Reworking a nanobody against a HIT domain protein, edit by edit

The target is a HIT domain-containing protein from an Actinomycetes bacterium, part of a family named for its histidine triad motif. Target sequence: MPSEPEDCLFCGLVADGDHVASADGFVAIRDINPLSDTHLLVLPERHVDTFKDIDAFPDEEAGRMLRFVAETARAVGLEDYRVLVNVGAGAGQTIFHLHWHVLGGRVDAGRVATALADVKG

The binder is a nanobody, a single antibody domain that reaches its target mainly through three loops, CDR1, CDR2 and CDR3. Residues are numbered sequentially along each chain. Starting design: QVQLVESGGGLVQAGGSLRLSCGASGTTLSGATVGWYRQASGKQRELVASITTGGILYYADSVKGRFTISRDNAKNTVYLQMNSLKPEDTAVYYCKAQEEPGRVFINYWGQGTQVTVSS

A model of the two together, with the target as the first chain:
Amino acid sequence: MPSEPEDCLFCGLVADGDHVASADGFVAIRDINPLSDTHLLVLPERHVDTFKDIDAFPDEEAGRMLRFVAETARAVGLEDYRVLVNVGAGAGQTIFHLHWHVLGGRVDAGRVATALADVKG
Amino acid sequence: QVQLVESGGGLVQAGGSLRLSCGASGTTLSGATVGWYRQASGKQRELVASITTGGILYYADSVKGRFTISRDNAKNTVYLQMNSLKPEDTAVYYCKAQEEPGRVFINYWGQGTQVTVSS
Repeated sequence: MPSEPEDCLFCGLVADGDHVASADGFVAIRDINPLSDTHLLVLPERHVDTFKDIDAFPDEEAGRMLRFVAETARAVGLEDYRVLVNVGAGAGQTIFHLHWHVLGGRVDAGRVATALADVKG
Repeated sequence: QVQLVESGGGLVQAGGSLRLSCGASGTTLSGATVGWYRQASGKQRELVASITTGGILYYADSVKGRFTISRDNAKNTVYLQMNSLKPEDTAVYYCKAQEEPGRVFINYWGQGTQVTVSS
């Protein structure tokens, strides 16, 4: 049987999860293991595995995705924040549904150090 | 000079409703991200709801489903409709306006309006 969106954790959260924000094919959710005071995941509703597959998005949709990342940060009151994406398992991607991390506030240095050490090893 | 003025606070019984208004002079709220914050006695100020220039809405988990933020551009006013109020909603409520991204702007705050919810 081919893989279905219901086999993807993030596809399930897109469909049934508690969204912090949503617009035009994108959602924002909270990371359940936050690295910082505010830790959001921004992801497209449709399933694309990684940032390597960015060409699957028409230019207009890709632009809306980037704007939604920035607008989500503003909506939750972040002035300064970090945006990152892990690309591939070797860089720490564990769920293969494209998602952007938005990190604001105080960073949990212990959790960041542990995450970076694991990737290197 | 930008000024934000909150109004509509007061004393209400649990289960009741209030509508807060944030009116602005010196800026146009349609060009700003506007947020409602609250600060209960002895606690840190927290964001409860916001609306961006693009219409993205945010609600804190504690108020989702009960509070609604909206903007009336003709009146240069942002509202917070608060329904099913609980004693835990008791706080001073503040309006904050921030300009769109691309430049660093000073955040503007109102002076606050007291909401008190009795059981």

The site poses a mixed chemical problem. One target helix offers F68, E71, R74, A75 and V76: an aromatic ring, two opposite charges and a small greasy patch, all close together. Beside it, strand residues V20 and A21 extend the greasy surface, and R30 adds positive charge. The surrounding loops carry acidic D18, E79 and D80. A binder here has to cover nonpolar surface while also satisfying charged groups a few residues away.

The starting nanobody does this with a division of labour. In CDR2, I56 and Y58 cover nonpolar surface, while S50 and T52 hydrogen-bond to the target's A75 backbone and to E71. T33 in CDR1 rests against R74. In CDR3, K96 and E100 form salt bridges with target E79 and R74, and N107 hydrogen-bonds to E79. From the framework, L47 meets V76, K64 pairs with D18, and D61 pairs with R30 but also sits near the like-charged D18.

Every structure and every binding outcome here is computed; nothing has been measured, and none of it should be taken as an experimental result. Each round makes two edits to the working design, the best one so far, so an outcome belongs to the pair unless another round separates them.

Round 1 makes the edits T53I and Y58R, both in CDR2. In the working design T53 only grazes the target's E71, while Y58 lies over V20, A75 and V76. As a result of T53I and Y58R, predicted affinity toward the target is lost, and the working design stays as it was. The model finds no placement it trusts for either new side chain. A likely reason is that arginine brings charge, and no aromatic ring, to a mostly nonpolar patch.

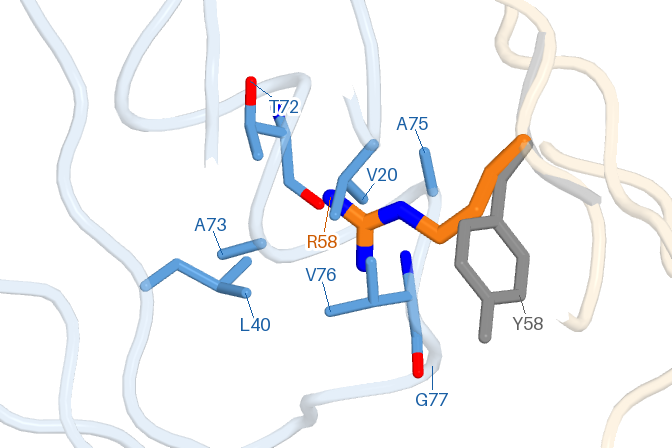
Y58R laid onto the earlier design's pose, with target residues V20, A75 and V76 among those drawn; the old side chain is gray, the new one orange and the target blue. Here and below, any dashes link polar atoms that lie close in one sampled model; the discussion ignores those that don't recur across predictions.

Round 2 pairs I56L with Y58R. I56 sits in CDR2 against the target's F68 and E71, and Y58 again covers V20, A75 and V76. Computed I56L and Y58R vs. the working design; outcome strongly negative for predicted binding. Neither edit is kept. The new contacts cannot be read with any confidence. Leucine is as greasy as isoleucine but branches at a different point, so shape may matter at 56, though Y58R could account for much of the loss.

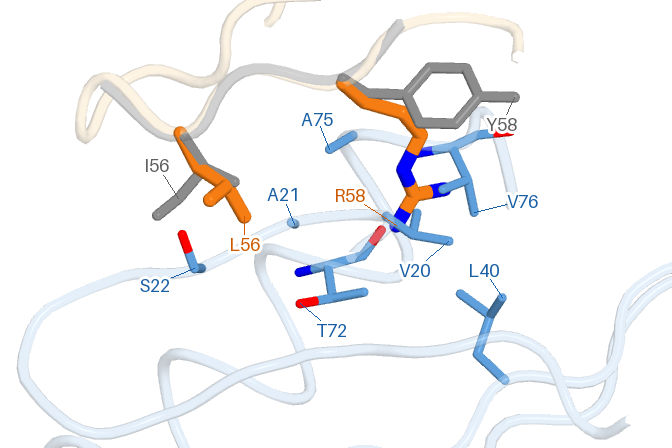
I56L and Y58R laid onto the earlier design's pose, near target residues V20, A75 and V76.

Round 3 combines L57M in CDR2 with N107F in CDR3. L57 makes only slight contact with the target's V20 and A21; N107 hydrogen-bonds to E79. Introduce L57M and N107F and what you get is a predicted decline in binding, so the working design is unchanged. Neither new residue settles into a reliable position. The phenylalanine side chain cannot hydrogen-bond as asparagine's does, which probably leaves E79 less well satisfied.

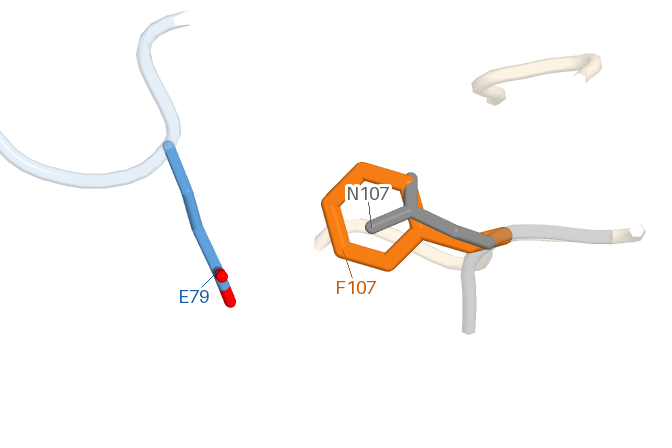
N107F beside target residue E79.

Round 4 brings L57I together with P101Y. L57 has the same light touch on the target's V20 and A21, and P101, in CDR3, has no lasting contact with the target. Predicted affinity of the binder for the target following L57I and P101Y, with the working design as reference, decreases. Both edits are dropped. The modelled positions are too uncertain to interpret. Proline is unusually rigid, so replacing it may loosen the CDR3 loop, but the contacts do not show this.

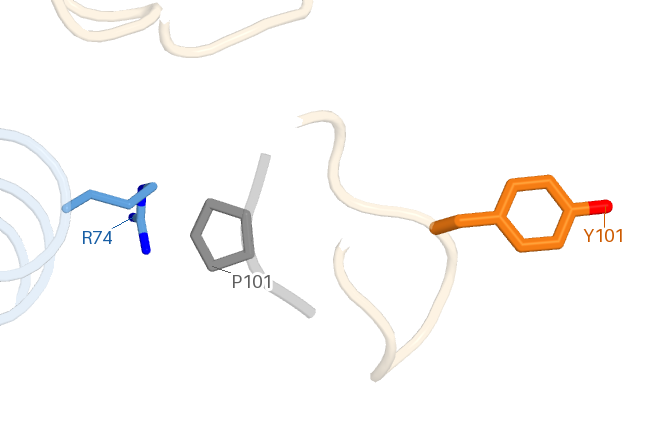
P101Y laid onto the earlier design's pose, near target residue R74.

Round 5 makes the edits I56V and V104G. I56 rests on the target's F68 and E71; V104, in CDR3, has no steady contact with it. I56V and V104G on the target: probable improvement, by the model's estimate. Both edits are carried forward. V56 keeps its place against F68 and E71, G104 still makes no steady contact, and the neighbouring T53 gains a hydrogen bond to E71. Valine is slightly smaller than isoleucine and may fit with less crowding, but the share owed to each edit is unknown.

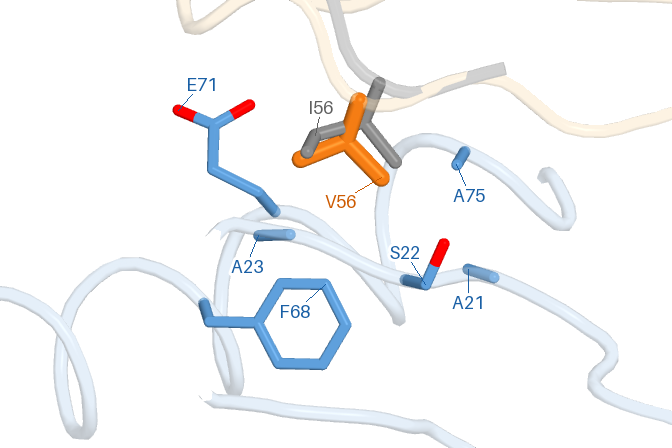
I56V near target residues F68, E71 and A75.

Round 6 returns to CDR2 with T52K and Y58H. T52 hydrogen-bonds to the target's E71 and also touches R74 and A75; Y58 covers V20, A75 and V76. T52K and Y58H yield a binder that, compared to the working design, is predicted to grip the target far less firmly. The working design therefore keeps T52 and Y58. No dependable contacts emerge for either replacement. A lysine at 52 might attract E71, but it also brings positive charge near the positive R74.

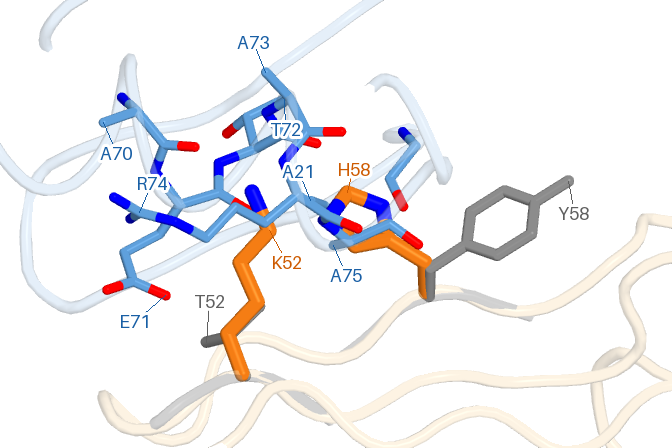
T52K and Y58H laid onto the earlier design's pose, with target residues V20, E71, R74 and A75 among those drawn.

Round 7 replaces two polar residues with greasy ones: T53L and N107I. In the working design T53 hydrogen-bonds to the target's E71, and N107 does the same with E79. As a result of T53L and N107I, predicted affinity toward the target is lost, and neither edit is adopted. L53 and I107 still come near E71 and E79, but only lightly, and both hydrogen bonds are gone. The likely reason is simple: aliphatic side chains cannot hydrogen-bond to these acids.

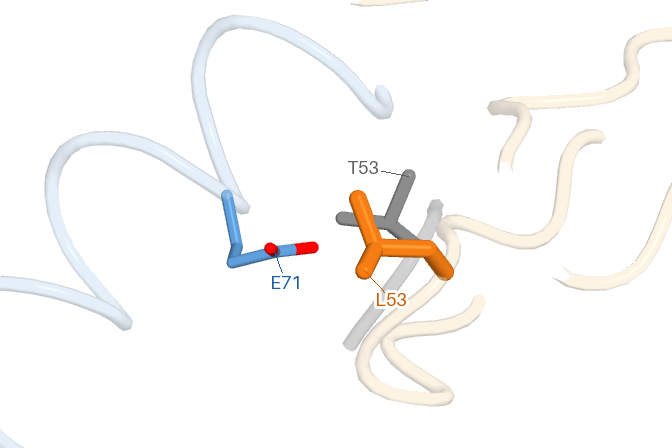
T53L beside target residue E71.

Round 8 makes the edits G54Y and Y58L. G54, in CDR2, has no side chain and lightly meets the target's E71; Y58 covers V20, A75 and V76. Computed G54Y and Y58L vs. the working design; outcome strongly negative for predicted binding. The working design holds. The model gives no firm position for Y54 or L58. Leucine is greasy enough for the patch but lacks the broad, flat ring of tyrosine, which may leave the surface less well covered.

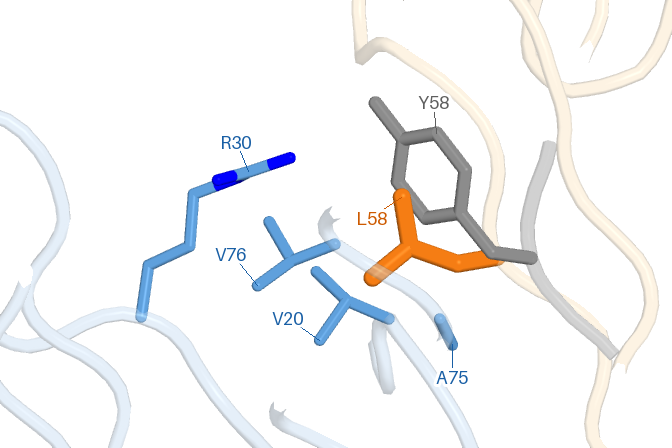
Y58L near target residues V20, R30, A75 and V76.

Round 9 pairs L57F with Y58T. L57 lightly touches the target's V20 and A21, next to the patch of V20, A75 and V76 under Y58. Introduce L57F and Y58T and what you get is a large predicted decline in binding. Both are set aside. Where the new side chains go is unclear. Threonine is much smaller than tyrosine and probably exposes part of the greasy patch, and the phenylalanine next door does not make up for it in the prediction.

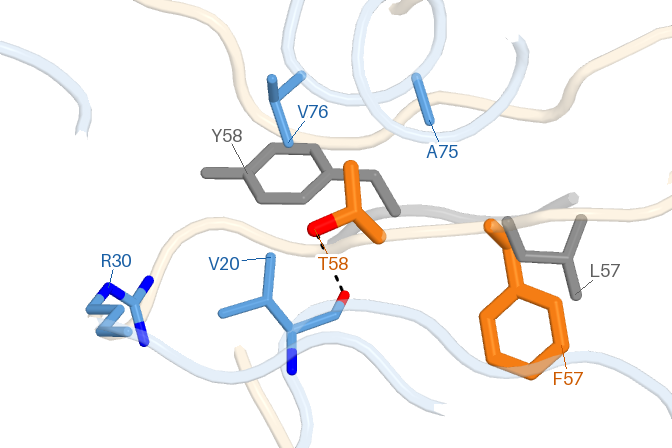
Y58T and L57F near target residues V20, R30, A75 and V76.

Round 10 joins T33D in CDR1 with S50F in CDR2. T33 rests against the target's R74, and the side chain of S50 hydrogen-bonds to the backbone of A75. Predicted affinity of the binder for the target following T33D and S50F, with the working design as reference, decreases sharply. The working design does not change. Neither replacement has a placement worth reading closely. Phenylalanine is far bulkier than serine and its side chain cannot form that hydrogen bond, so S50F is a plausible source of trouble; the possible attraction between D33 and R74 does not rescue the pair.

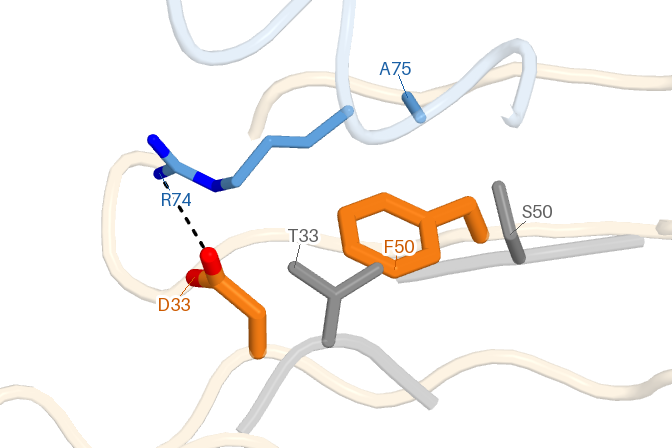
S50F and T33D near target residues R74 and A75.

Round 11 makes the edits T33V and K96S. T33 touches the target's R74, and K96, in CDR3, forms a salt bridge with E79. T33V and K96S on the target: probable impairment, and a large one in the prediction. Neither edit enters the working design. The new contacts remain unresolved. Serine carries no charge, so the attraction between K96 and E79 is presumably lost. Valine has nearly the shape of threonine without its hydroxyl, but this pair cannot show what that costs.

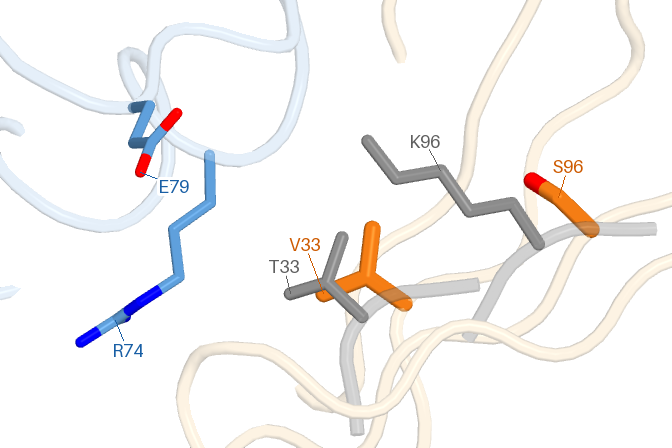
T33V and K96S near target residues R74 and E79.

Round 12 pairs G31D in CDR1 with T53S in CDR2. G31 has no steady contact with the target, while T53 hydrogen-bonds to E71. G31D and T53S yield a binder that, compared to the working design, is predicted to grip the target more firmly. Both edits are carried forward. Yet D31 gains no steady contact, and S53 touches E71 more lightly than T53 did. The listed contacts therefore do not explain the gain, and the pair cannot say which edit matters.

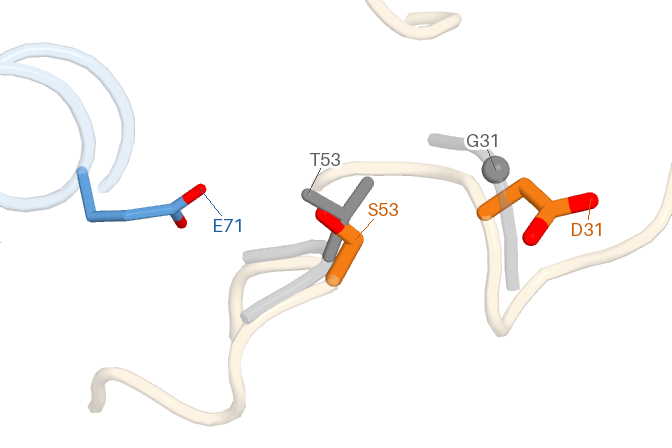
T53S and G31D, with target residue E71.

Round 13 combines Y58I with P101E. Y58 still covers the target's V20, A75 and V76, and P101 still has no lasting contact. As a result of Y58I and P101E, much predicted affinity toward the target is lost. The working design keeps both original residues. The model commits to no clear position for either newcomer. Isoleucine is nonpolar, like the patch, but has no aromatic ring, so greasiness alone may not be enough at 58.

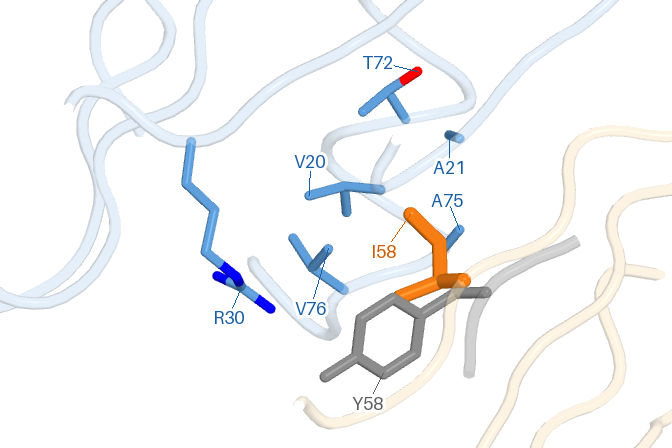
Y58I near target residues V20, A21, R30, A75 and V76.

Round 14 makes the edits T52E and V56M. T52 hydrogen-bonds to the target's E71 and touches R74 and A75, while V56 rests on F68 and E71. Computed T52E and V56M vs. the working design; outcome strongly negative for predicted binding. Both are rejected. Their modelled contacts are not firm enough to describe. A glutamate at 52 puts negative charge near the negative E71, which probably repels it, even with R74 close by.

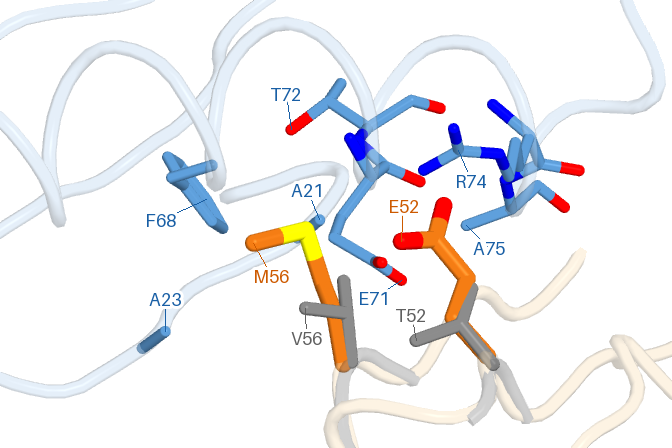
T52E and V56M laid onto the earlier design's pose, near target residues F68, E71, R74 and A75.

Round 15 pairs G54A with V56Y. G54 lightly meets the target's E71, and V56 sits against F68 and E71. Introduce G54A and V56Y and what you get is a large predicted decline in binding, so the working design stands. Neither side chain finds a convincing home. Tyrosine is much larger than valine and may not fit the space beside F68, though the added methyl group at 54 could also contribute.

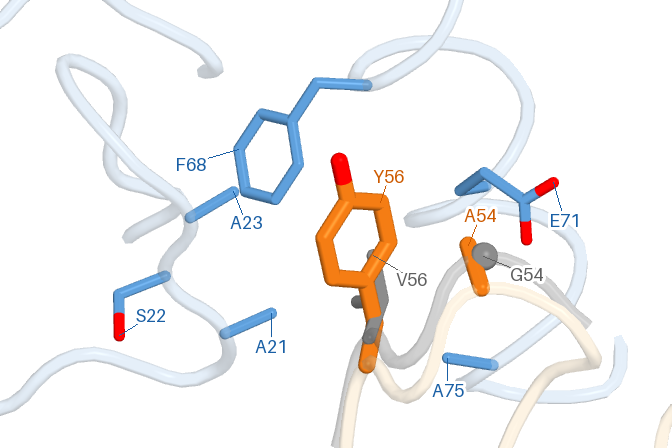
V56Y and G54A near target residues F68, E71 and A75.

Round 16 makes the edits S50M and K96H. The side chain of S50 hydrogen-bonds to the backbone of the target's A75; K96 now makes only slight contact with E79. Predicted affinity of the binder for the target following S50M and K96H, with the working design as reference, decreases sharply. The working design is left alone. The replacements have no trustworthy placement. Methionine is larger than serine and has no hydroxyl to hydrogen-bond with, which likely hurts at A75.

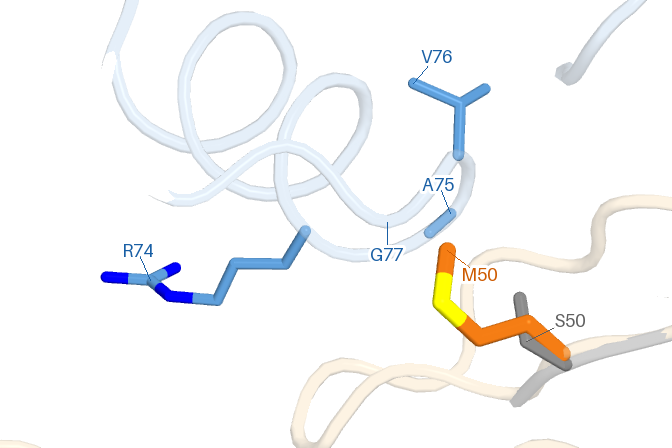
S50M laid onto the earlier design's pose, near target residues R74, A75, V76 and G77.

Round 17 pairs S53K with L57I, an edit already seen in round 4 beside P101Y. S53 lightly touches the target's E71, and L57 lightly touches V20 and A21. S53K and L57I on the target: probable improvement, as the model sees it. Both edits are carried forward. K53 and I57 keep the same light contacts, while the backbone of G54 gains a hydrogen bond to E71. Lysine's positive charge near E71 may also help, but the two edits are not separated.

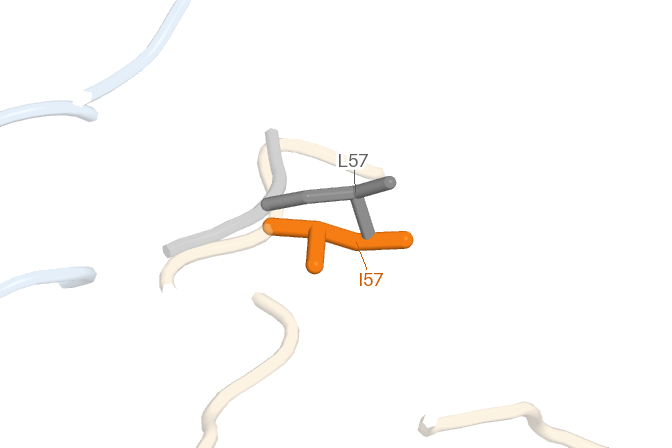
L57I, with no target residue close enough to be drawn.

Round 18 combines V56M with Q98K. V56 rests on the target's F68 and E71, and Q98, in CDR3, lightly touches L78 and E79. V56M and Q98K yield a binder that, compared to the working design, is predicted to grip the target far less firmly. Neither is kept. No clear contacts can be assigned to M56 or K98. Methionine is longer and more flexible than valine, so it may fit poorly beside F68; K98's charge, opposite to that of E79, is not enough to save the pair.

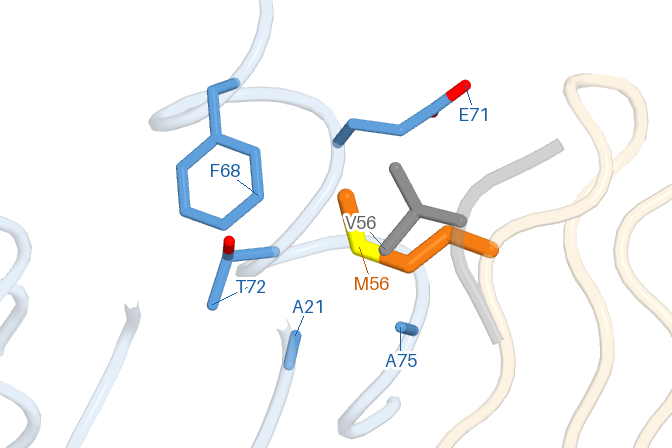
V56M near target residues F68, E71 and A75.

Round 19 makes the edits T33S and F105Y. T33 touches the target's R74, and F105, in CDR3, rests against E79. As a result of T33S and F105Y, much predicted affinity toward the target is lost, and the working design keeps T33 and F105. Here the new residues hold the same contacts as the old: S33 with R74, Y105 with E79. Nothing in those contacts explains so large a drop.

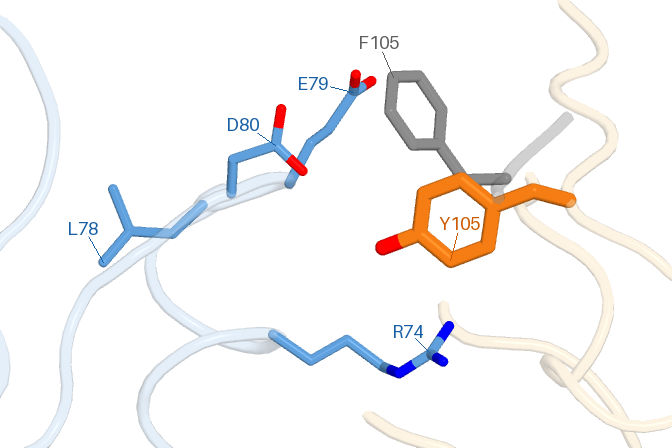
F105Y near target residues R74, L78, E79 and D80.

The overall best is the working design from round 17, which differs from the start by G31D, T53K, I56V, L57I and V104G. It is predicted to bind far better than the starting design, with moderate confidence in its modelled interface. Final design: QVQLVESGGGLVQAGGSLRLSCGASGTTLSDATVGWYRQASGKQRELVASITKGGVIYYADSVKGRFTISRDNAKNTVYLQMNSLKPEDTAVYYCKAQEEPGRGFINYWGQGTQVTVSS

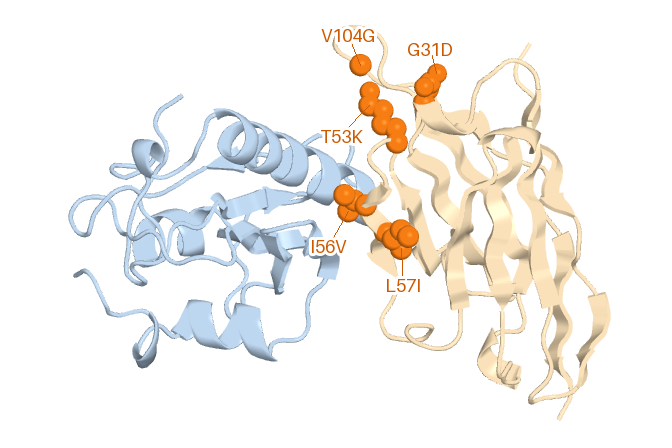
The whole final complex, target pale blue and binder pale orange, with the side chains that differ from the start as orange spheres.

What the predictions favor is a binder whose CDR2 carries the centre of the interface. Position 58 wants tyrosine over the target's V20, A75 and V76: arginine, histidine, leucine, threonine and isoleucine all appear in losing pairs. Position 56 wants a compact, branched side chain against F68 and E71. Valine appears in a winning pair, while leucine, methionine and tyrosine appear only in losing ones.

Around that core, small polar residues seem to do precise work. S50 and T52 are best left alone, since larger or charged replacements come with large predicted losses. Position 53, facing E71, accepts serine and then lysine in winning pairs, whereas isoleucine and leucine accompany losses, so polar or positive looks safer than greasy there. G54 is best kept as glycine. Position 57 is ambiguous: isoleucine loses in one pair and wins in another.

In CDR3, N107 is worth keeping for its hydrogen bond to E79, and K96, Q98, P101 and F105 have no successful replacement here. T33 in CDR1 likewise resists aspartate, valine and serine, though always with a partner edit that may share the blame. G31D and V104G come with gains that their own contacts do not explain.

L47, K64 and E100 are never varied, so their value rests on their modelled contacts with V76, D18 and R74. D61, also unvaried, sits near the like-charged D18 and remains an open question. Overall, the predictions favor keeping the tyrosine, the compact residue beside F68 and the small hydrogen-bonding side chains, and avoiding bulk or misplaced charge in the centre of CDR2.